Designing a minibinder for a mycobacterial ester cyclase

The target was an ester cyclase from Mycobacteriaceae.

Target sequence: MSDVSKRTPLETFDEFVRAYNAHDRAATHACFSHEFVRYGLTTGWKPMGWDSYKGIFDPYLVAFPDFRFEVISAFASGEWVSSEVWEYGTFEADYAYRPDFVIPHTGESYRCRYAIIARVVDGLIVDYRFYEDASWANQLKIDFKALSEQHMLT

Starting binder: SEKEKKEAAKELLLYLLFALIVAYNTPDVSEELKEELKSVILEAREVLDDPDASLETIRSMVTEAQEVIAEAWEEHEKRIAAQ

Predicted starting complex, target first:
């Protein structure tokens, strides 16, 4: 393998997309610094560290075995990559955050358009800002009334 | 249109309801914050179920949800960092 520290920000982003689409967990993880932080709507734009992100990310690919990430456009300036992507999947297996917290699959498919702003240092993603499509939950028809009653309203 | 704005705001609130439920089920959130999350979740469900909810009410609920999600996540990450 090439020396990771010498790849450009755009090369790092391209490898991340390739690895993610291949469902190659080890290759995907290798694109991230373990000091990395993620921001997004689901954390109220507070930083999420690597350990927390891994715990969301890894079970997602189990839940969506046909997951695919399609780049619409991407460019880099300095250490930063700006991108726009489509994301697709079918909720075919349960999304298990933990054995005691599982979101039941619905069999529904989704297609969401996201923007990702990433900072890459020494060939590794250190900052990852995820601009989300709020329609994800609605497209998947997740029964949040039932879910909340099962997991928190007892 | 007003209808379109309400539909978009409710769709966002539904996504935030997902985020609220995840936050509530995060192991490192205090009981005090879990009670707040529970209250916000119940209120968000009521707003989502109310066909007559005003745009102002829906947007206020969105703001409240975002604030509690942020607080819960910040507490969680600080606890993990301290381990």
């Amino acid at each position: 393998m090439s020396d990771v520290s010498k790849r450009t920000p755009l090369e790092t982003f391209d490898e991340f997309v390739r690895a993610y689409n291949a469902h190659d967990r080890a290759a995907t993880h290798a694109c991230f610094s373990h000091e990395f932080v993620r921001y997004g709507l689901t954390t109220g734009w507070k930083p999420m560290g690597w350990d927390s992100y891994k715990g969301i990310f890894d079970p997602y690919l189990v839940a969506f075995p046909d997951f695919r990430f399609e780049v619409i456009s991407a460019f880099a300036s300095g250490e930063w990559v700006s991108s726009e992507v489509w994301e697709y999947g079918t909720f075919e297996a349960d999304y298990a955050y933990r054995p005691d917290f599982v979101i039941p699959h619905t069999g529904e498919s989704y297609r969401c358009r996201y923007a990702i702003i990433a900072r890459v240092v020494d060939g590794l993603i250190v900052d990852y800002r995820f601009y989300e499509d709020a329609s994800w939950a609605n497209q998947l028809k997740i029964d949040f009334k039932a879910l909340s009653e099962q997991h928190m309203l007892t | 249109s007003e209808k379109e704005k309400k539909e978009a705001a409710k769709e966002l609130l539904l996504y935030l309801l997902f985020a609220l439920i995840v936050a509530y089920n995060t192991p490192d959130v205090s009981e005090e914050l879990k009670e707040e999350l529970k209250s916000v979740i119940l209120e968000a469900r009521e707003v989502l179920d109310d066909p007559d909810a005003s745009l102002e009410t829906i947007r206020s609920m969105v703001t409240e949800a975002q604030e509690v999600i942020a607080e819960a996540w910040e507490e969680h990450e600080k606890r993990i960092a301290a381990q």

All structures and binding effects here were predicted, not measured, and may be mistaken.

1. The binder's Leu14 went to Ala, Phe18 to Tyr and Gln66 to Ile. Leu14 had touched the target's Asn138, Phe18 its Trp136 and Phe144, and Gln66 very little. Against the starting design, our first template, the variant tied on predicted affinity and was set aside. Tyr18 gained a hydrogen bond to target Tyr97 while Ala14 lost packing, perhaps cancelling out.

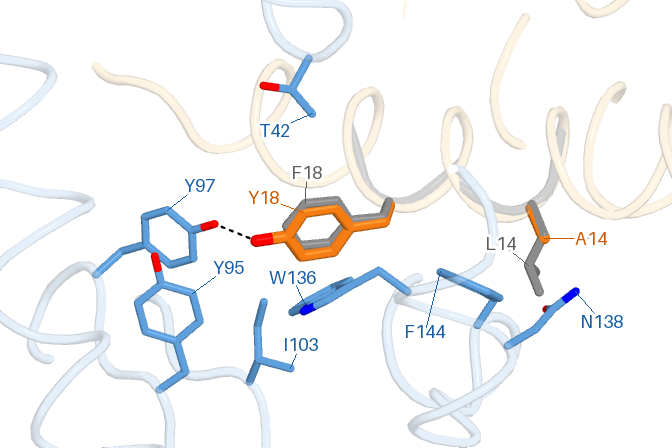
Phe18 to Tyr and Leu14 to Ala near target Tyr97, Trp136 and Asn138, with old side chains gray, new ones orange and target residues blue. In every panel, a dashed line is a polar contact in that particular model; only those that persist from model to model count as bonds in the text.

2. Leu14 to Ala returned with Tyr15 to Leu and Ala70 to Gly. Tyr15 had hydrogen-bonded to target Glu132, and Ala70 had rested on target Gly44 and Lys46. The modelled complex was about as stable as before. Leu15 lost the bond but still met the target's Leu41, Ala134 and Trp136, so greasy contact may suffice there.

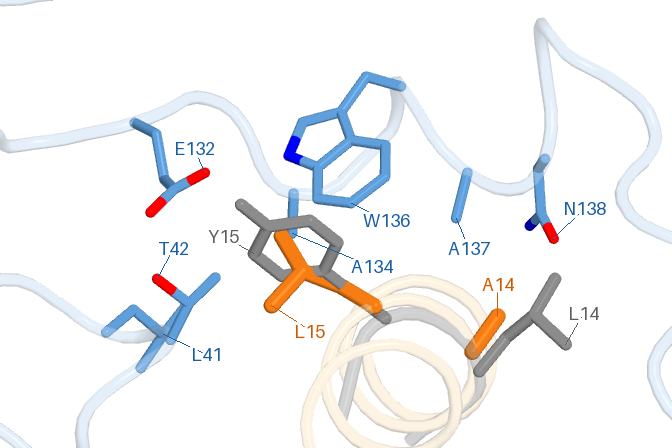
Tyr15 to Leu and Leu14 to Ala near target Leu41, Glu132 and Asn138.

3. Next came Tyr15 to Trp, Tyr24 to Leu and Leu42 to Glu. The latter two positions had covered the target's Met152 and Leu153. If adopted, these were predicted to hold the target far more weakly. Trp15 kept its neighbors without the hydrogen bond, but Leu24 and Glu42 hardly reached the target, possibly leaving a hydrophobic patch uncovered.

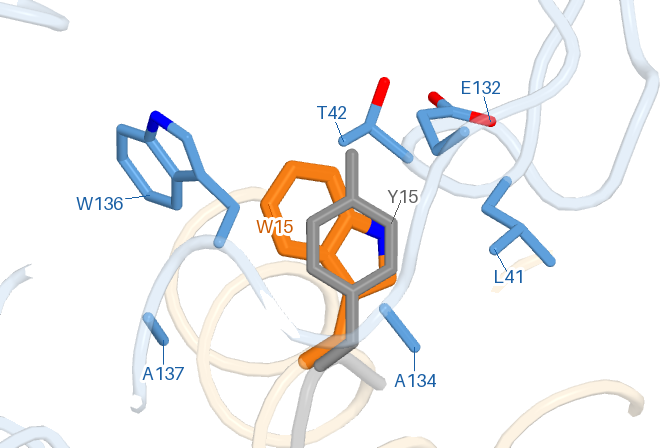
Tyr15 to Trp beside target Leu41, Glu132 and Trp136.

4. Glu11 went to Gly, Ile69 to Tyr and Glu77 to Val. The glutamates had hydrogen-bonded to the target, Glu11 to Asn138 and Glu77 to Gly49 and Ser52, while Ile69 touched its Thr43. Predicted engagement faded sharply. Tyr69 added target Thr42, but the glutamates' bonds vanished, and glycine may also have loosened the first helix.

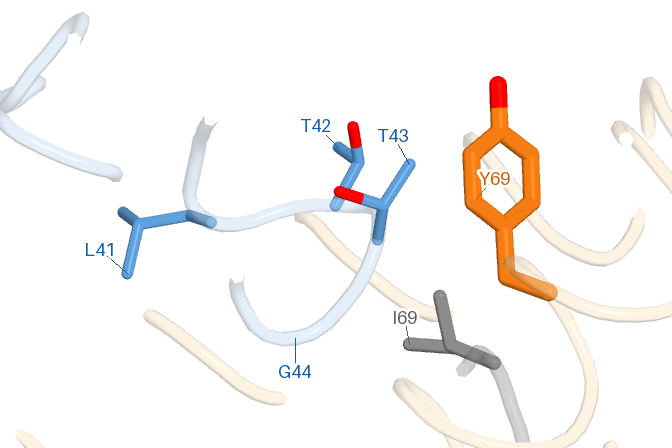
Ile69 to Tyr beside target Thr42 and Thr43.

5. The same glutamates changed again, Glu11 to Lys and Glu77 to Ala, along with Ala70 to Leu, next to target Gly44. The variant lost heavily to the template on predicted affinity. It could not be placed reliably on the target, so no contacts explained why.

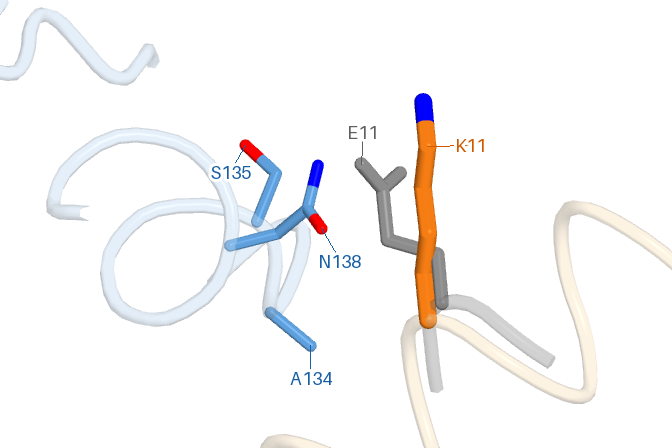
Glu11 to Lys near target Ser135 and Asn138.

6. This round tried Phe18 to Ile, Tyr24 to Val and Glu74 to Tyr. Phe18 had nestled among the target's Ile103, Trp136 and Phe144, Tyr24 had lain on its Met152, and Glu74 had paired with its Lys46. The mutations destabilized the modelled complex. Ile18 touched only target Ile142, Val24 left Met152 and the salt bridge broke, and any of these could have hurt.

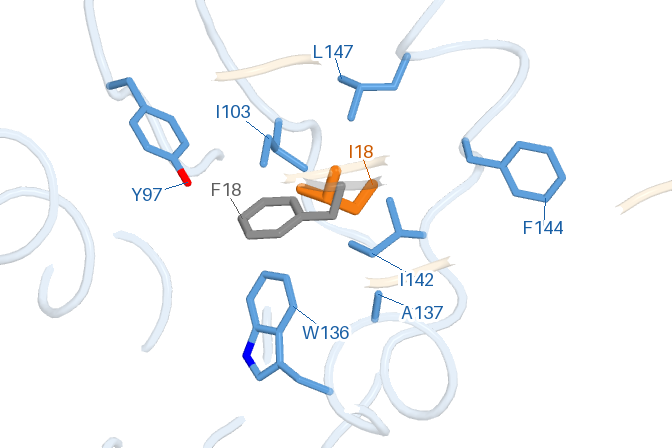
Phe18 to Ile among target Trp136, Ile142 and Phe144.

7. Tyr15 went to Phe, Ile21 to Tyr and Glu77 to Arg, at positions facing the target's Glu132, Phe144 and Ser52, respectively. The target was expected to be held about equally tightly. Tyr21 hydrogen-bonded to target Ser148 and Arg77 lay against target Pro47, perhaps offsetting the bonds lost at positions 15 and 77.

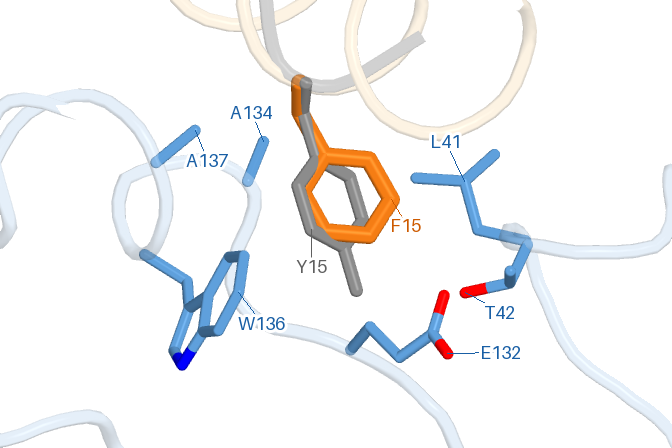
Tyr15 to Phe beside target Glu132 and Trp136.

8. Tyr15 to Leu was combined with Pro27 to Leu and Glu46 to Ala. Tyr15 had bonded to target Glu132, loop residue Pro27 had touched target Arg98, and Glu46 had no lasting contact. Predicted engagement intensified, and this became the template. Leu15 kept hydrophobic contacts and binder Thr26 reached target Tyr97. Leu27 and Ala46 stayed off the target, but since Leu15 had already featured in a tie, they may have helped indirectly through loop shape or helix stability.

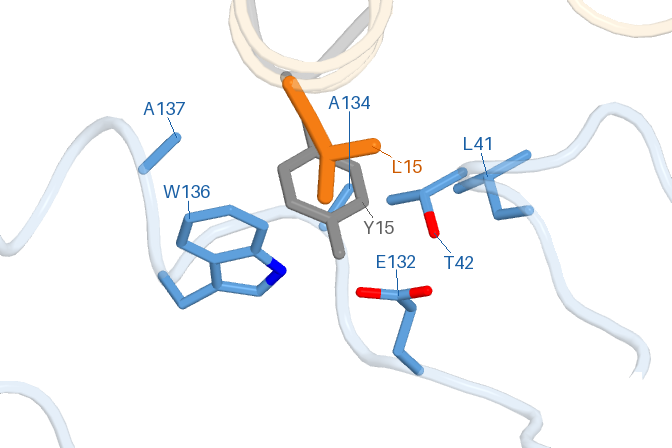
Tyr15 to Leu beside target Leu41, Ala134 and Trp136.

9. Phe18 went to Leu, Lys38 to Phe and Glu77 to Val. These had contacted the target's Trp136 pocket, Met152 and Ser52, respectively. Against the new template, the variant lost on computed affinity. Phe38 kept Met152, but Leu18 no longer reached target Ile103 or Ile142 and Val77 made no hydrogen bonds, both plausible costs.

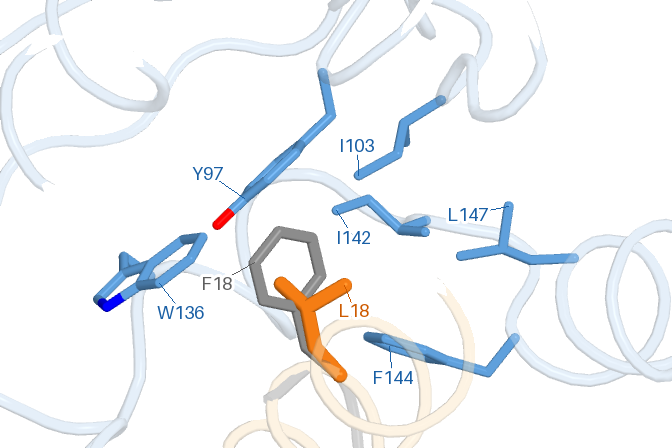
Phe18 to Leu among target Ile103, Trp136 and Phe144.

10. Ala19 to Leu and Leu42 to Phe, facing the target's Thr42 and Met152, joined Glu77 to Ala, facing its Ser52. The modelled complex was greatly destabilized. Leu19 kept its contact, but Phe42 and Ala77 only grazed the target. Again, a short, nonpolar residue at 77 seemed a poor substitute for glutamate.

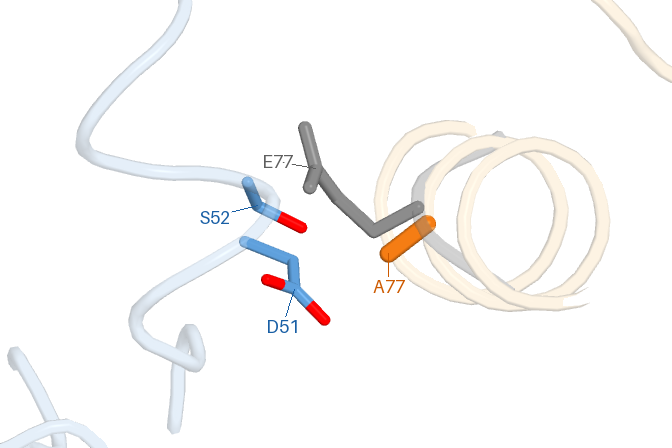
Glu77 to Ala near target Asp51 and Ser52, with the old binder laid onto the new pose.

11. Phe18 went to Glu, Ala19 to Tyr and Ile21 to Phe, all on the first helix, where they had touched the target's Trp136, Thr42 and Phe101. The predicted hold was about as tight as before. Glu18 hydrogen-bonded to target Tyr97, Tyr19 to target Glu132, and Phe21 reached target Met152. These gains may have paid for putting a charge in a greasy pocket.

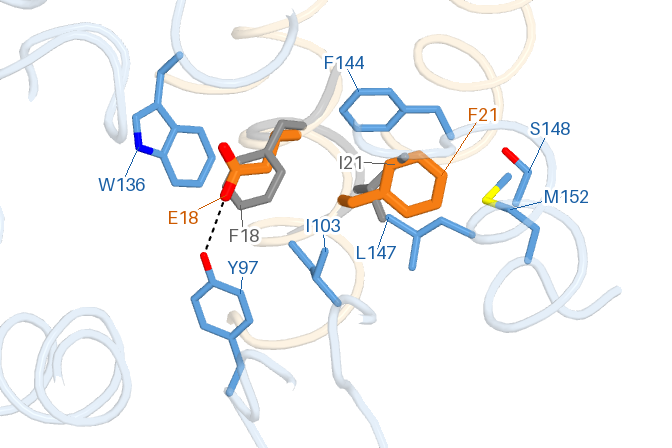
Phe18 to Glu and Ile21 to Phe near target Tyr97, Phe144 and Met152.

12. Leu12 went to Tyr, Lys38 to Val and Trp73 to Gln. The first two had touched the target's Ala134 and Met152, while Trp73 spanned its Thr43, Met48, Ser52 and Ile56 and bonded to its Thr42 backbone. Computed engagement fell steeply. Tyr12 and Val38 kept their partners, but Gln73 lost Ser52 and Ile56 and bonded to target Pro47 instead, suggesting the broad ring mattered.

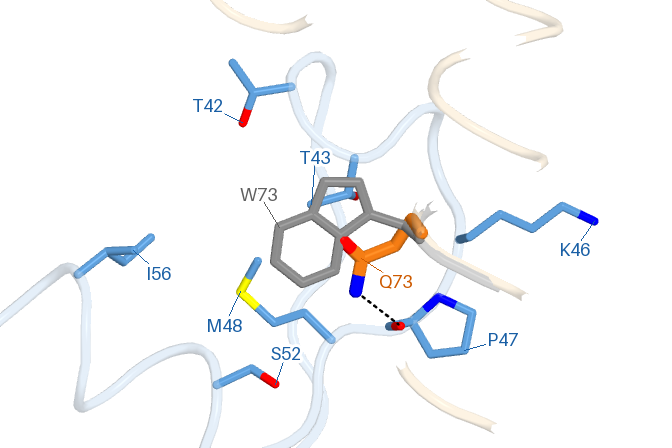
Trp73 to Gln among target Thr42, Pro47, Met48 and Ile56.

13. Then came Leu12 to Val, Asn25 to Phe and Arg45 to Leu. Leu12 had touched target Leu41, Asn25 target Phe101, and Arg45 had bonded to target Ser148 beside the like-charged Lys145. Predicted affinity tied with the template. Phe25 added target Met152, perhaps balancing Val12's thinner contact and the bond lost at 45.

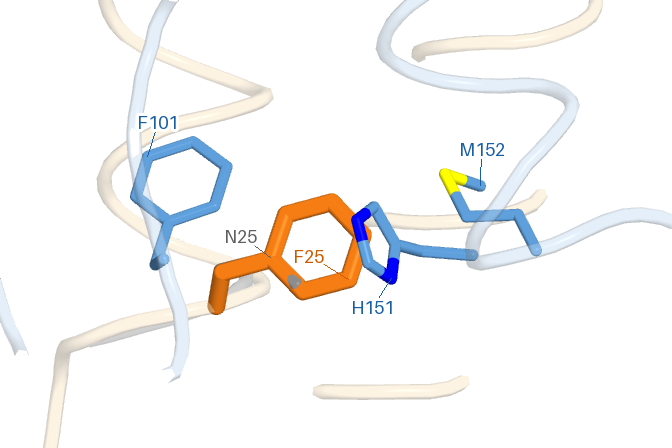
Asn25 to Phe near target Phe101, His151 and Met152.

14. Leu17, which touched target Phe144, went to Phe, while Ile41 and Leu42, both on target Met152, went to Val. The modelled stability was essentially unchanged. Phe17 added target Ser148, Val41 kept Met152 and Val42 shifted to target Leu153, so these modest hydrophobic swaps seemed tolerated.

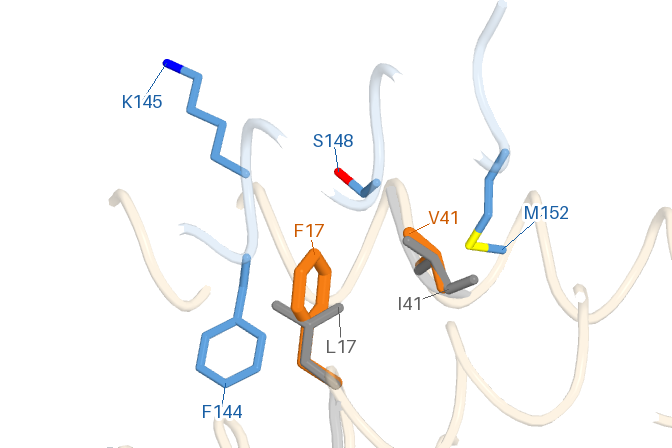
Leu17 to Phe and Ile41 to Val near target Phe144, Ser148 and Met152.

15. Leu14 went to Met, Val22 to Met and Trp73 to Leu. They had met the target's Asn138, Tyr97 and the surface around Met48, respectively. The target was predicted to be held more weakly. Met22 traded Tyr97 for target Tyr95, and Leu73, like glutamine before it, lost the target's Thr42, Ser52 and Ile56, again pointing to tryptophan's reach.

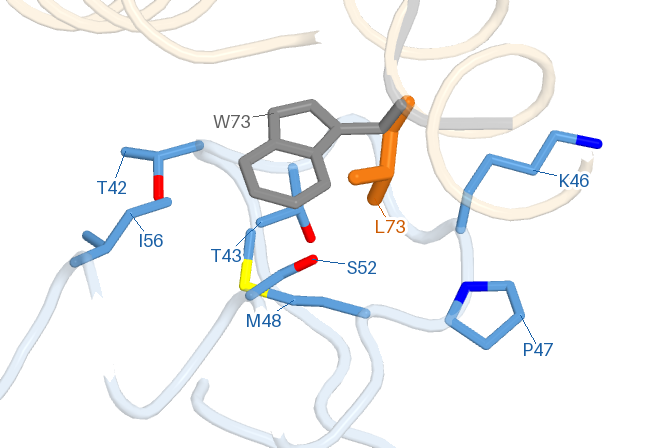
Trp73 to Leu among target Thr43, Met48, Ser52 and Ile56.

16. Ala19 went to Arg, Tyr24 to Trp and Gln66 to Tyr. Ala19 had touched target Thr42, Tyr24 target Met152, and Gln66 almost nothing. Predicted engagement stayed steady. Arg19 formed a salt bridge with target Glu132 and Tyr66 bonded to the backbone of target Gly44, with no evident payoff. Trp24 kept Met152, as leucine and valine had not, suggesting that position needs a large ring.

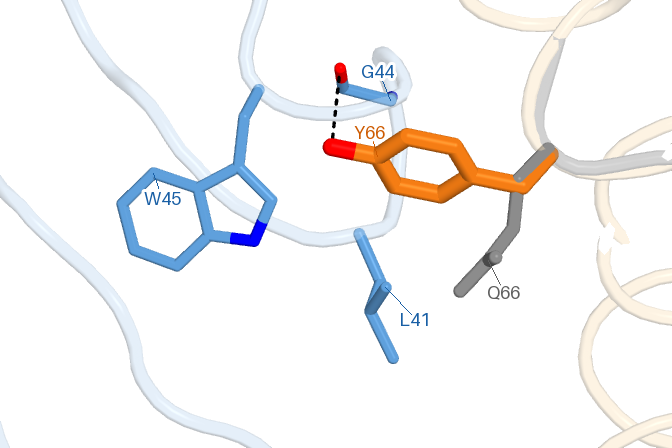
Gln66 to Tyr beside target Leu41, Gly44 and Trp45.

17. Leu14 to Val, Phe18 to Tyr and Arg45 to Gln altered contacts with the target's Asn138, Trp136 and Ser148. The variant drew level with the template on computed affinity. Tyr18 again bonded to target Tyr97 and Gln45 kept the Ser148 bond, but binder Glu11 lost its bond to Asn138, perhaps evening things out.

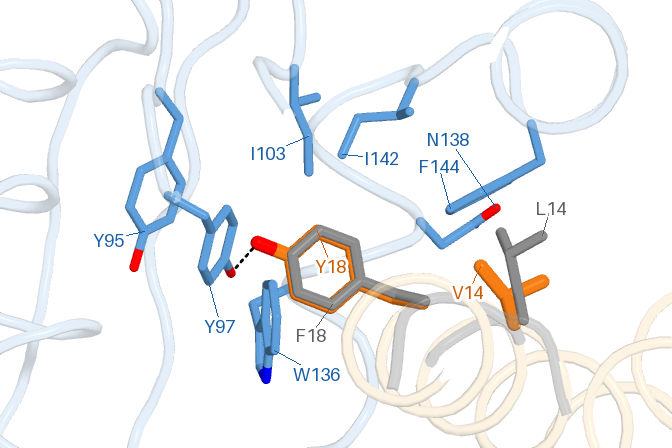
Phe18 to Tyr and Leu14 to Val near target Tyr97, Trp136 and Asn138.

18. Leu17, on target Phe144, went to Tyr, and Asn25 and Thr26, both on target Phe101, went to Asp. The predicted complex was strongly destabilized. Tyr17 bonded to target Ser148 and both aspartates paired with target Arg98, but neither touched Phe101. Exposed salt bridges may have been poor compensation for that packing.

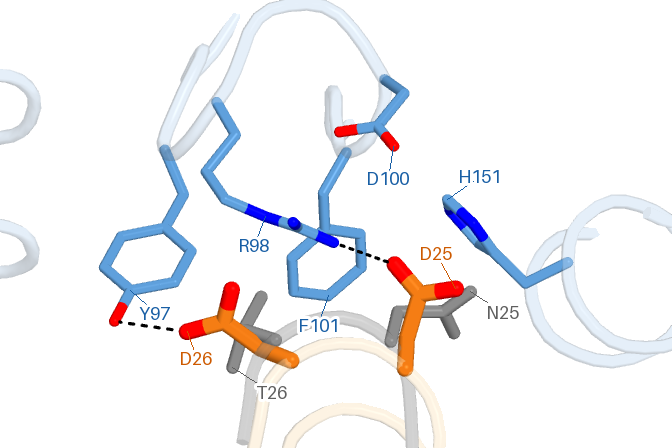
Asn25 to Asp and Thr26 to Asp near target Tyr97, Arg98 and Phe101.

19. Phe18 went to Tyr, Ala19 to Tyr and Ala70 to Gly, at positions touching the target's Trp136, Thr42 and Gly44. The target was predicted to be held more tightly, and this became the template. Tyr18 bonded to target Tyr97, while Tyr19 covered target Leu41 and restored the Glu132 bond once made by Tyr15. Gly70 may have let binder Ile69 settle against Gly44. Each mutation had previously appeared in a tie, so none earned sole credit.

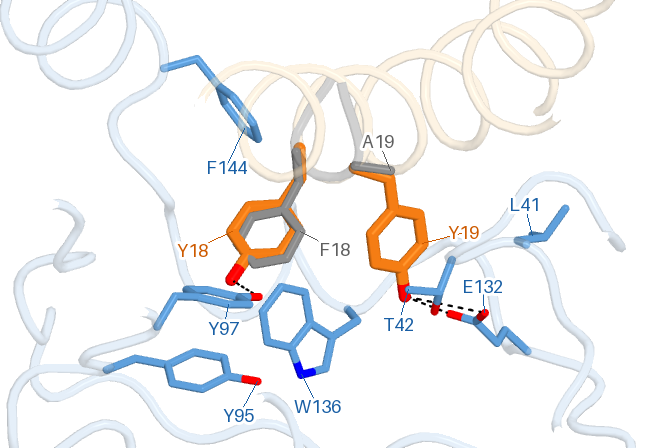
Phe18 to Tyr and Ala19 to Tyr near target Leu41, Tyr97, Glu132 and Trp136.

The round 19 design was the best overall, with a confidently modelled interface and far better predicted binding than the start. It carried Tyr15 to Leu, Pro27 to Leu and Glu46 to Ala from round 8, plus Phe18 to Tyr, Ala19 to Tyr and Ala70 to Gly.

Final binder: SEKEKKEAAKELLLLLLYYLIVAYNTLDVSEELKEELKSVILEARAVLDDPDASLETIRSMVTEAQEVIGEAWEEHEKRIAAQ

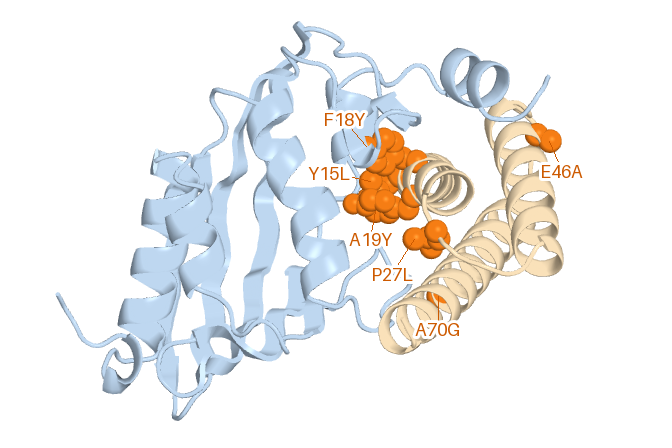
The final complex, with the target pale blue, the binder pale orange and side chains that differ from the start as orange spheres.

So what does this target want? On the binder's first helix, the predictions favor Leu15 against the target's Ala134 and Trp136, and tyrosines at 18 and 19, which combine packing with hydrogen bonds to its Tyr97 and Glu132. They also favor keeping Glu11 near target Asn138, an aromatic at 24 over target Met152, and uncharged residues at 25 and 26 against target Phe101. On the third helix, they favor a small residue at 70, Trp73 across target Met48 and Ile56, and a long polar side chain at 77, with glutamate bonding to target Gly49 and Ser52.

Binder positions 14, 21 and 45 looked more forgiving. The predictions argue against Ile or Leu at 18, smaller residues at 24 or 73, Ala or Val at 77, and trading packing for surface salt bridges. Since mutations always came in groups, these preferences remain inferences.